A tryptophan on a β-strand, with helical isoleucines nearby, is the landmark of this site on a GIY-YIG domain-containing protein from a viral metagenome. The binder is a nanobody, numbered sequentially along its chain, as is the target.

Target sequence: MWNVYLLEDLDHKRTYVGATLDIHRRLLQHNGIQAGGARATSGREWSRVCHVTGFPHQKSALQFEWKWKNLSKKEVGKTALGRRIQALIVLLNLEQSTSKATDYKEYVDNLQVVWEDSRNVVDV

Starting nanobody: QVQLQESGGGLVQAGGSLRLSCAVSGITVSLLNMYWYRQAPGKQRELVAIITANGLTFYADSAKGRFTISRDNTKNTVYLQMDNLKPEDTAVYYCNAQRDYDNYWGQGTQVTVSS

All structures and outcomes here are computed, not measured, and reflect how a predictive model rates each variant's interface. Every change is made in the nanobody, and each variant is compared with the reference, the best design up to that point.

## Variant 1: position 58

Q: In CDR2, Phe58 rests against the target's helical Ile85. What happens with glutamate in place of Phe58?

A: The change is predicted to be tolerated, with about the same result, and the reference stays. Glu58 still touches Ile85 and also packs and hydrogen-bonds with the target's Gln86, while the nanobody's Leu56 now reaches Ile85. These additions may offset the loss of the ring.

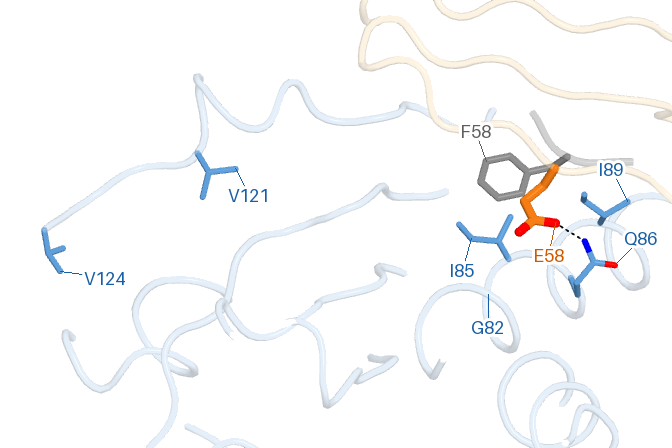
Glutamate in place of Phe58 near the target's Ile85, Gln86 and Ile89, with the old side chain gray, the new one orange and target residues blue. Each close-up shows one of several predicted models, with close polar atoms joined by dashes; some don't hold up in repeat predictions, and the text doesn't count them.

## Variant 2: position 58

Q: How does isoleucine in place of Phe58, the partner of the target's Ile85, fare?

A: It is expected to hurt, and is dropped. The model cannot place this variant reliably, so there are no contacts to read. Hydrophobicity alone seems insufficient: branched isoleucine may offer neither the ring's flat face nor glutamate's hydrogen bond.

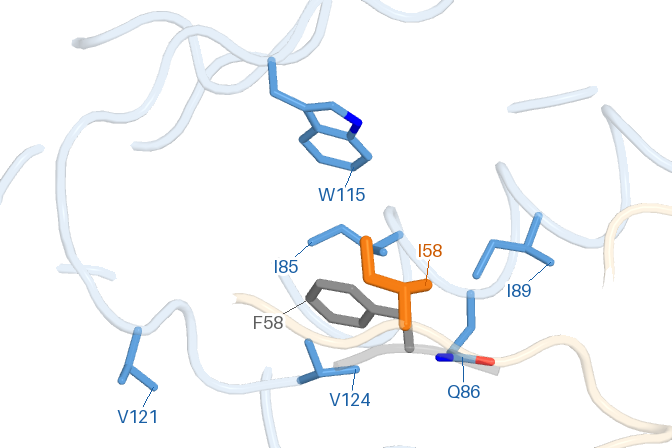
Isoleucine in place of Phe58, with the target's Ile85, Gln86, Ile89 and Trp115.

## Variant 3: position 50

Q: Ile50 in CDR2 lies against the target's Ile89 and Trp115. What does tyrosine in place of Ile50 do?

A: It is predicted to diminish binding greatly, and the reference stands. No dependable arrangement of the complex emerges. A large, rigid ring with a polar tip may fit poorly between these nonpolar neighbors.

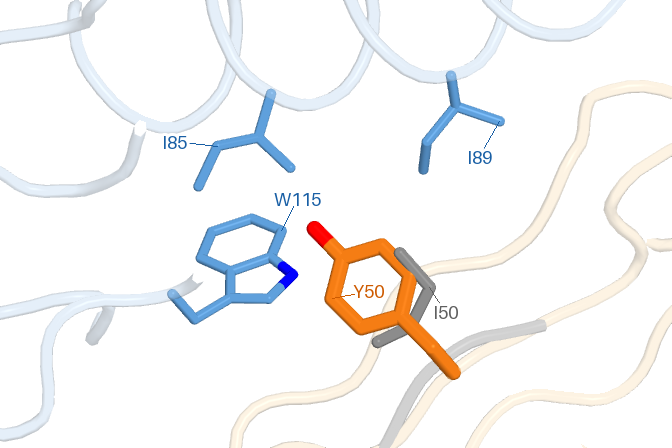
Tyrosine in place of Ile50, overlaid on the earlier design's pose, with the target's Ile85, Ile89 and Trp115.

## Variant 4: position 101

Q: Tyr101 in CDR3 touches the target's His51 and Val114, hydrogen-bonds to His51, and uses its backbone to bond with Gln112. What follows from aspartate in place of Tyr101?

A: This is computed to be highly unfavorable and is discarded. The binder's position becomes uncertain. Short, charged aspartate probably cannot cover Val114 or reach His51 as the ring and its hydroxyl do.

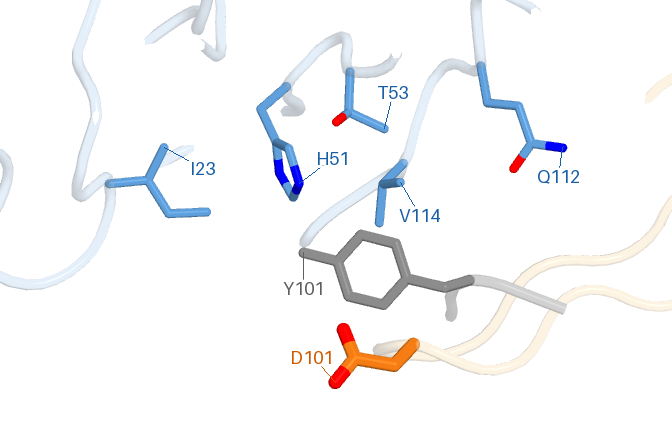
Aspartate in place of Tyr101, with the target's His51, Thr53, Gln112 and Val114.

## Variant 5: position 57

Q: Thr57 in CDR2 has no consistent contact with the target. What is the effect of tryptophan in place of Thr57?

A: The change is predicted to be advantageous, and this variant becomes the reference. Trp57 makes no lasting contact either, so the contacts leave the gain unexplained. An indirect effect on the shape of CDR2 is possible.

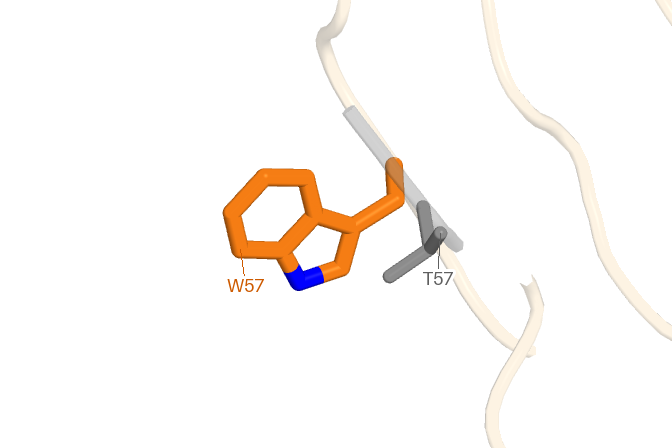
Tryptophan in place of Thr57, with no target residue near enough to be drawn.

## Variant 6: positions 33, 58 and 98

Q: Asn33 in CDR1 touches the target's Trp115, Phe58 now meets both Ile85 and Trp115, and Gln98 in CDR3 hydrogen-bonds to the backbone of Val113. What about valine in place of Asn33, glutamine in place of Phe58 and asparagine in place of Gln98?

A: This variant is expected to be a much weaker binder and is set aside. Its placement on the target is unreliable. Asparagine may be too short to reach Val113, but three interface residues change together and none can be blamed individually.

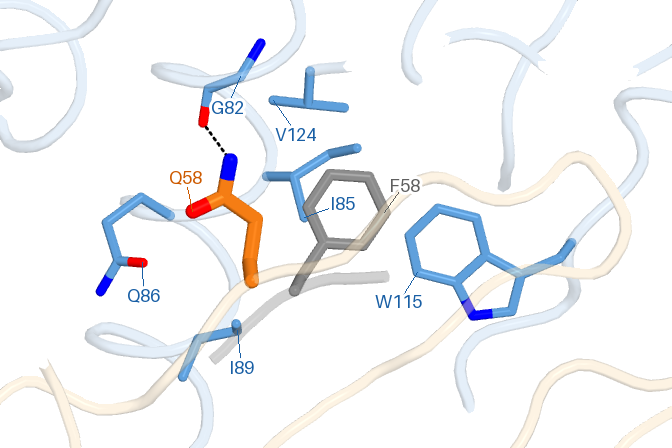
Glutamine in place of Phe58, with the target's Ile85, Gln86, Ile89 and Trp115.

## Variant 7: positions 54, 98 and 100

Q: Asn54 in CDR2 grazes the target's Asp117 and Asn120, Gln98 bonds to the Val113 backbone, and Asp100 in CDR3 brushes Gln112 and Val114. How does the design respond to arginine in place of Asn54, asparagine in place of Gln98 and phenylalanine in place of Asp100?

A: The set is predicted to be very damaging, so the reference holds. The model settles on no convincing complex. Asn98 is shared with the previous variant, which casts suspicion on it, though either bulky newcomer could also be responsible.

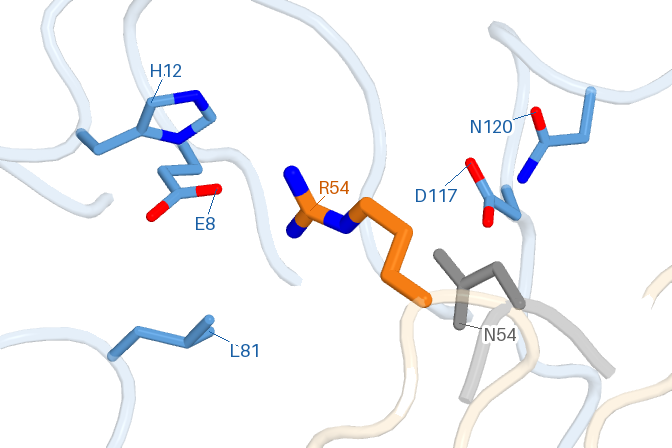
Arginine in place of Asn54, with the target's Leu81, Asp117 and Asn120.

## Variant 8: position 100

Q: Asp100 only skims the target's Gln112 and Val114. What comes of glycine in place of Asp100?

A: Glycine is predicted to boost binding and is carried forward. It lightly touches the same target residues, plus Asn120. With so little new contact, the benefit may come from removing a charge or letting the backbone bend more freely beside Tyr101.

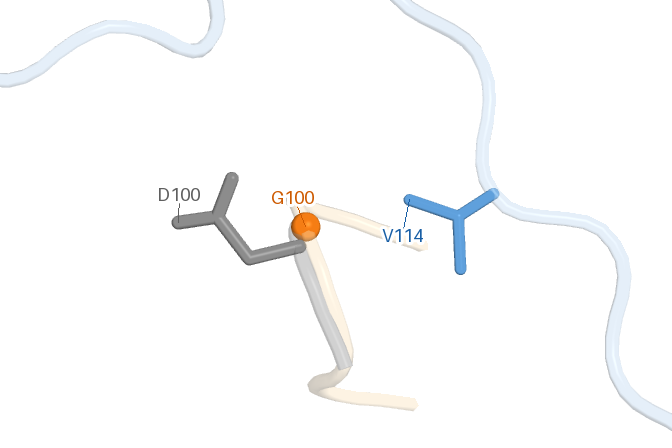
Glycine in place of Asp100, beside the target's Val114.

## Variant 9: positions 31, 58 and 98

Q: Leu31 in CDR1 just reaches the target's Asn120, Phe58 contacts Ile85 and Trp115, and Gln98 bonds to the Val113 backbone. What results from phenylalanine in place of Leu31, tyrosine in place of Phe58 and threonine in place of Gln98?

A: Together they are expected to hurt badly, and none is adopted. Phe31 rests on the target's Asp123, Tyr58 keeps Ile85 but not Trp115, and Thr98 has no stable contact. Losing the bond to Val113 is a plausible cause, though it is not tested separately.

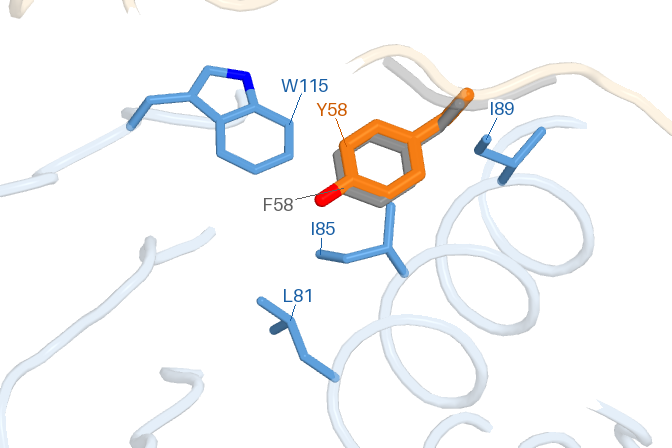
Tyrosine in place of Phe58, with the target's Ile85, Ile89 and Trp115.

## Variant 10: position 52

Q: Thr52 in CDR2 sits against the target's Trp115. How does leucine in place of Thr52 compare?

A: Leucine is computed to be favorable, giving a new reference. Leu52 packs against Trp115, while the nanobody's Ile50 gives up its own contact with that ring. A longer, wholly nonpolar side chain probably covers the indole better than threonine does.

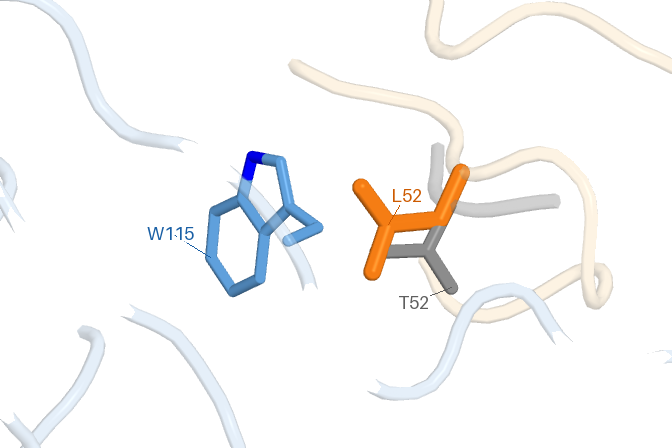
Leucine in place of Thr52, next to the target's Trp115.

## Variant 11: positions 35, 52 and 53

Q: Tyr35 in CDR1 hydrogen-bonds to the target's Trp115, Leu52 leans on the same residue, and Ala53 in CDR2 has no regular partner. What happens with phenylalanine in place of Tyr35, valine in place of Leu52 and methionine in place of Ala53?

A: The combination is predicted to diminish binding and is not kept. Phe35, lacking the hydroxyl, loses steady contact with the target. Val52 still touches Trp115, and Met53 reaches Asp117. The nanobody's Glu46, Gln98 and Tyr101 also gain contacts with the target's Asn93, Trp115 backbone and His51, respectively. These may fail to repay the lost hydrogen bond or the smaller side chain at 52.

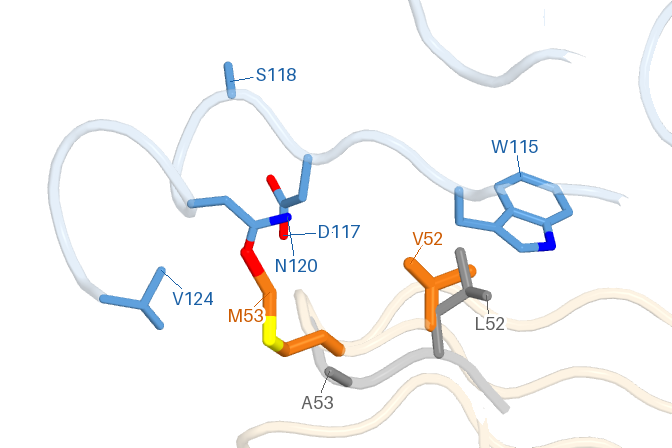
Valine in place of Leu52 and methionine in place of Ala53, with the target's Trp115, Asp117 and Ser118.

## Variant 12: position 58

Q: In the current reference, Phe58 packs against the target's Ile85. What does tyrosine in place of Phe58 do by itself?

A: The variant is expected to be a weaker binder, leaving the reference unchanged. Tyr58 still meets Ile85, so the contacts do not account for the decline. The added hydroxyl may lack a good partner in this setting.

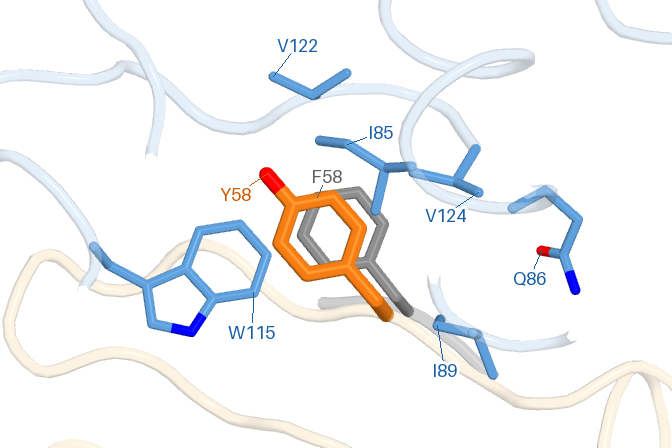
Tyrosine in place of Phe58, with the target's Ile85, Gln86, Ile89 and Trp115.

## Variant 13: positions 33, 56 and 58

Q: Asn33 touches the target's Trp115, Leu56 in CDR2 has no persistent contact, and Phe58 lies on Ile85. What about aspartate in place of Asn33, serine in place of Leu56 and tyrosine in place of Phe58?

A: This set is expected to help, and all three changes enter the reference. Asp33 stays on Trp115, Tyr58 stays on Ile85, and Ser56 remains out of steady contact. The nanobody's Lys64 stops packing against the target's Gln86. Since tyrosine alone is unfavorable in the same background, the gain presumably depends on Asp33, Ser56 or an interplay among the changes. The contacts do not reveal which.

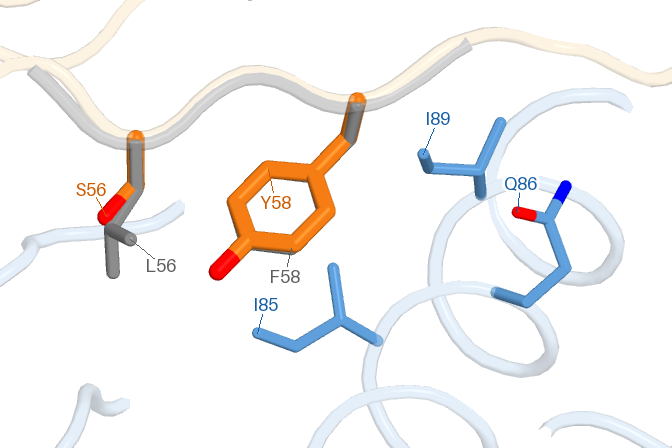
Tyrosine in place of Phe58 and serine in place of Leu56, with the target's Ile85, Gln86 and Ile89.

## Variant 14: positions 50, 99 and 100

Q: Ile50 rests on the target's Ile89, Arg99 in CDR3 has no steady partner, and Gly100 brushes Gln112 and Val114. What is the effect of aspartate in place of Ile50, leucine in place of Arg99 and glutamine in place of Gly100?

A: The result is computed to be strongly unfavorable, and the changes are dropped. No trustworthy binding arrangement is found. A charge against nonpolar Ile89 is likely costly, and glutamine gives up glycine's flexibility, but the effects cannot be separated.

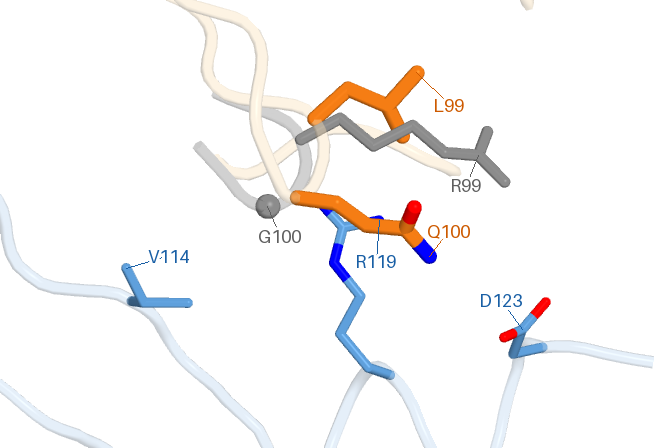
Glutamine in place of Gly100 and leucine in place of Arg99, overlaid on the earlier design's pose, with the target's Val114, Arg119 and Asp123.

## Variant 15: position 58

Q: Tyr58 contacts the target's Ile85. How does tryptophan in place of Tyr58 fare?

A: It is predicted to be severely damaging, and tyrosine stays. The nanobody docks differently, with Trp58 against the target's Ile89 and Trp115 instead of Ile85. The double ring may be too large for the original arrangement.

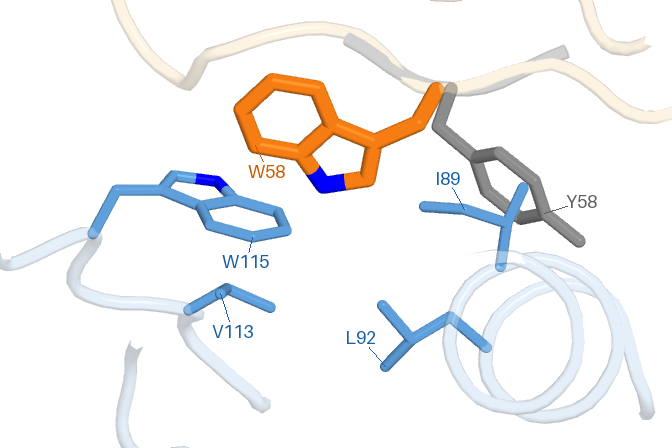
Tryptophan in place of Tyr58, with the old binder overlaid on the new pose, near the target's Ile89, Leu92, Val113 and Trp115.

## Variant 16: position 101

Q: Tyr101 now packs against the target's Thr53 and Val114, and still hydrogen-bonds to His51 and, through its own backbone, to Gln112. What does aspartate in place of Tyr101 do in this background?

A: Once again it is expected to hurt greatly and is discarded. Asp101 holds no consistent contact with the target. The gains made elsewhere apparently cannot compensate for losing tyrosine's reach across these strands.

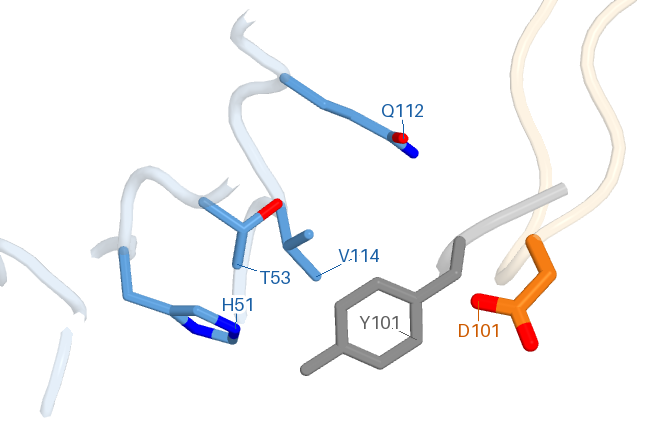
Aspartate in place of Tyr101, with the target's His51, Thr53, Gln112 and Val114.

## What the target wants

The best design is variant 13, which carries Asp33, Leu52, Ser56, Trp57, Tyr58 and Gly100. It is predicted to bind far better than the starting nanobody, and its interface is modelled with confidence.

Final nanobody: QVQLQESGGGLVQAGGSLRLSCAVSGITVSLLDMYWYRQAPGKQRELVAIILANGSWYYADSAKGRFTISRDNTKNTVYLQMDNLKPEDTAVYYCNAQRGYDNYWGQGTQVTVSS

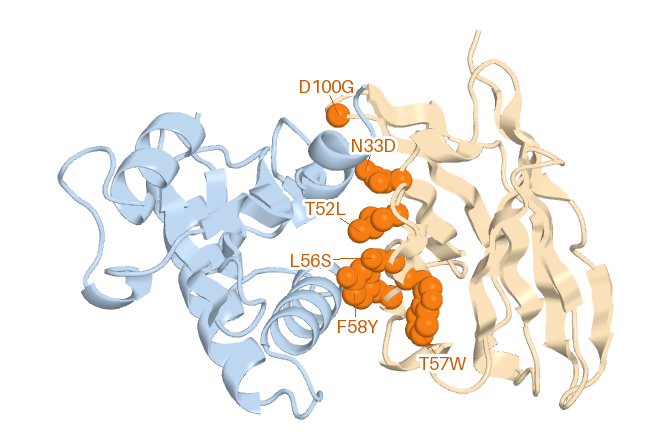
The final complex, with the target pale blue, the binder pale orange and side chains that differ from the start shown as orange spheres.

The predictions favor surrounding the target's Trp115 with nonpolar leucine at binder position 52, a hydrogen-bonding tyrosine at 35 and a short polar residue at 33. Along the target's strands, they favor Tyr101 reaching His51, Thr53 and Val114, a glycine just before it, and Gln98 bonding to the Val113 backbone. The support for Tyr35, Asp33 and Gln98 comes only from combined changes.

On the target's helix, Ile89 appears to suit compact, nonpolar Ile50. Ile85 accepts phenylalanine or glutamate at binder position 58, or tyrosine when Asp33 and Ser56 accompany it. Trp57 is favored without direct contact. The binder's Tyr59, Asp61 and Lys64 hydrogen-bond to the target's Gln86, and its Gln44 and Leu47 engage the stretch from Ile89 to Glu95, though no variant alters these positions.

The predictions argue against tyrosine at 50, isoleucine or tryptophan at 58, and aspartate at 101. Less directly, they also discourage a charge at 50, a shorter side chain at 98 and removal of the hydroxyl at 35.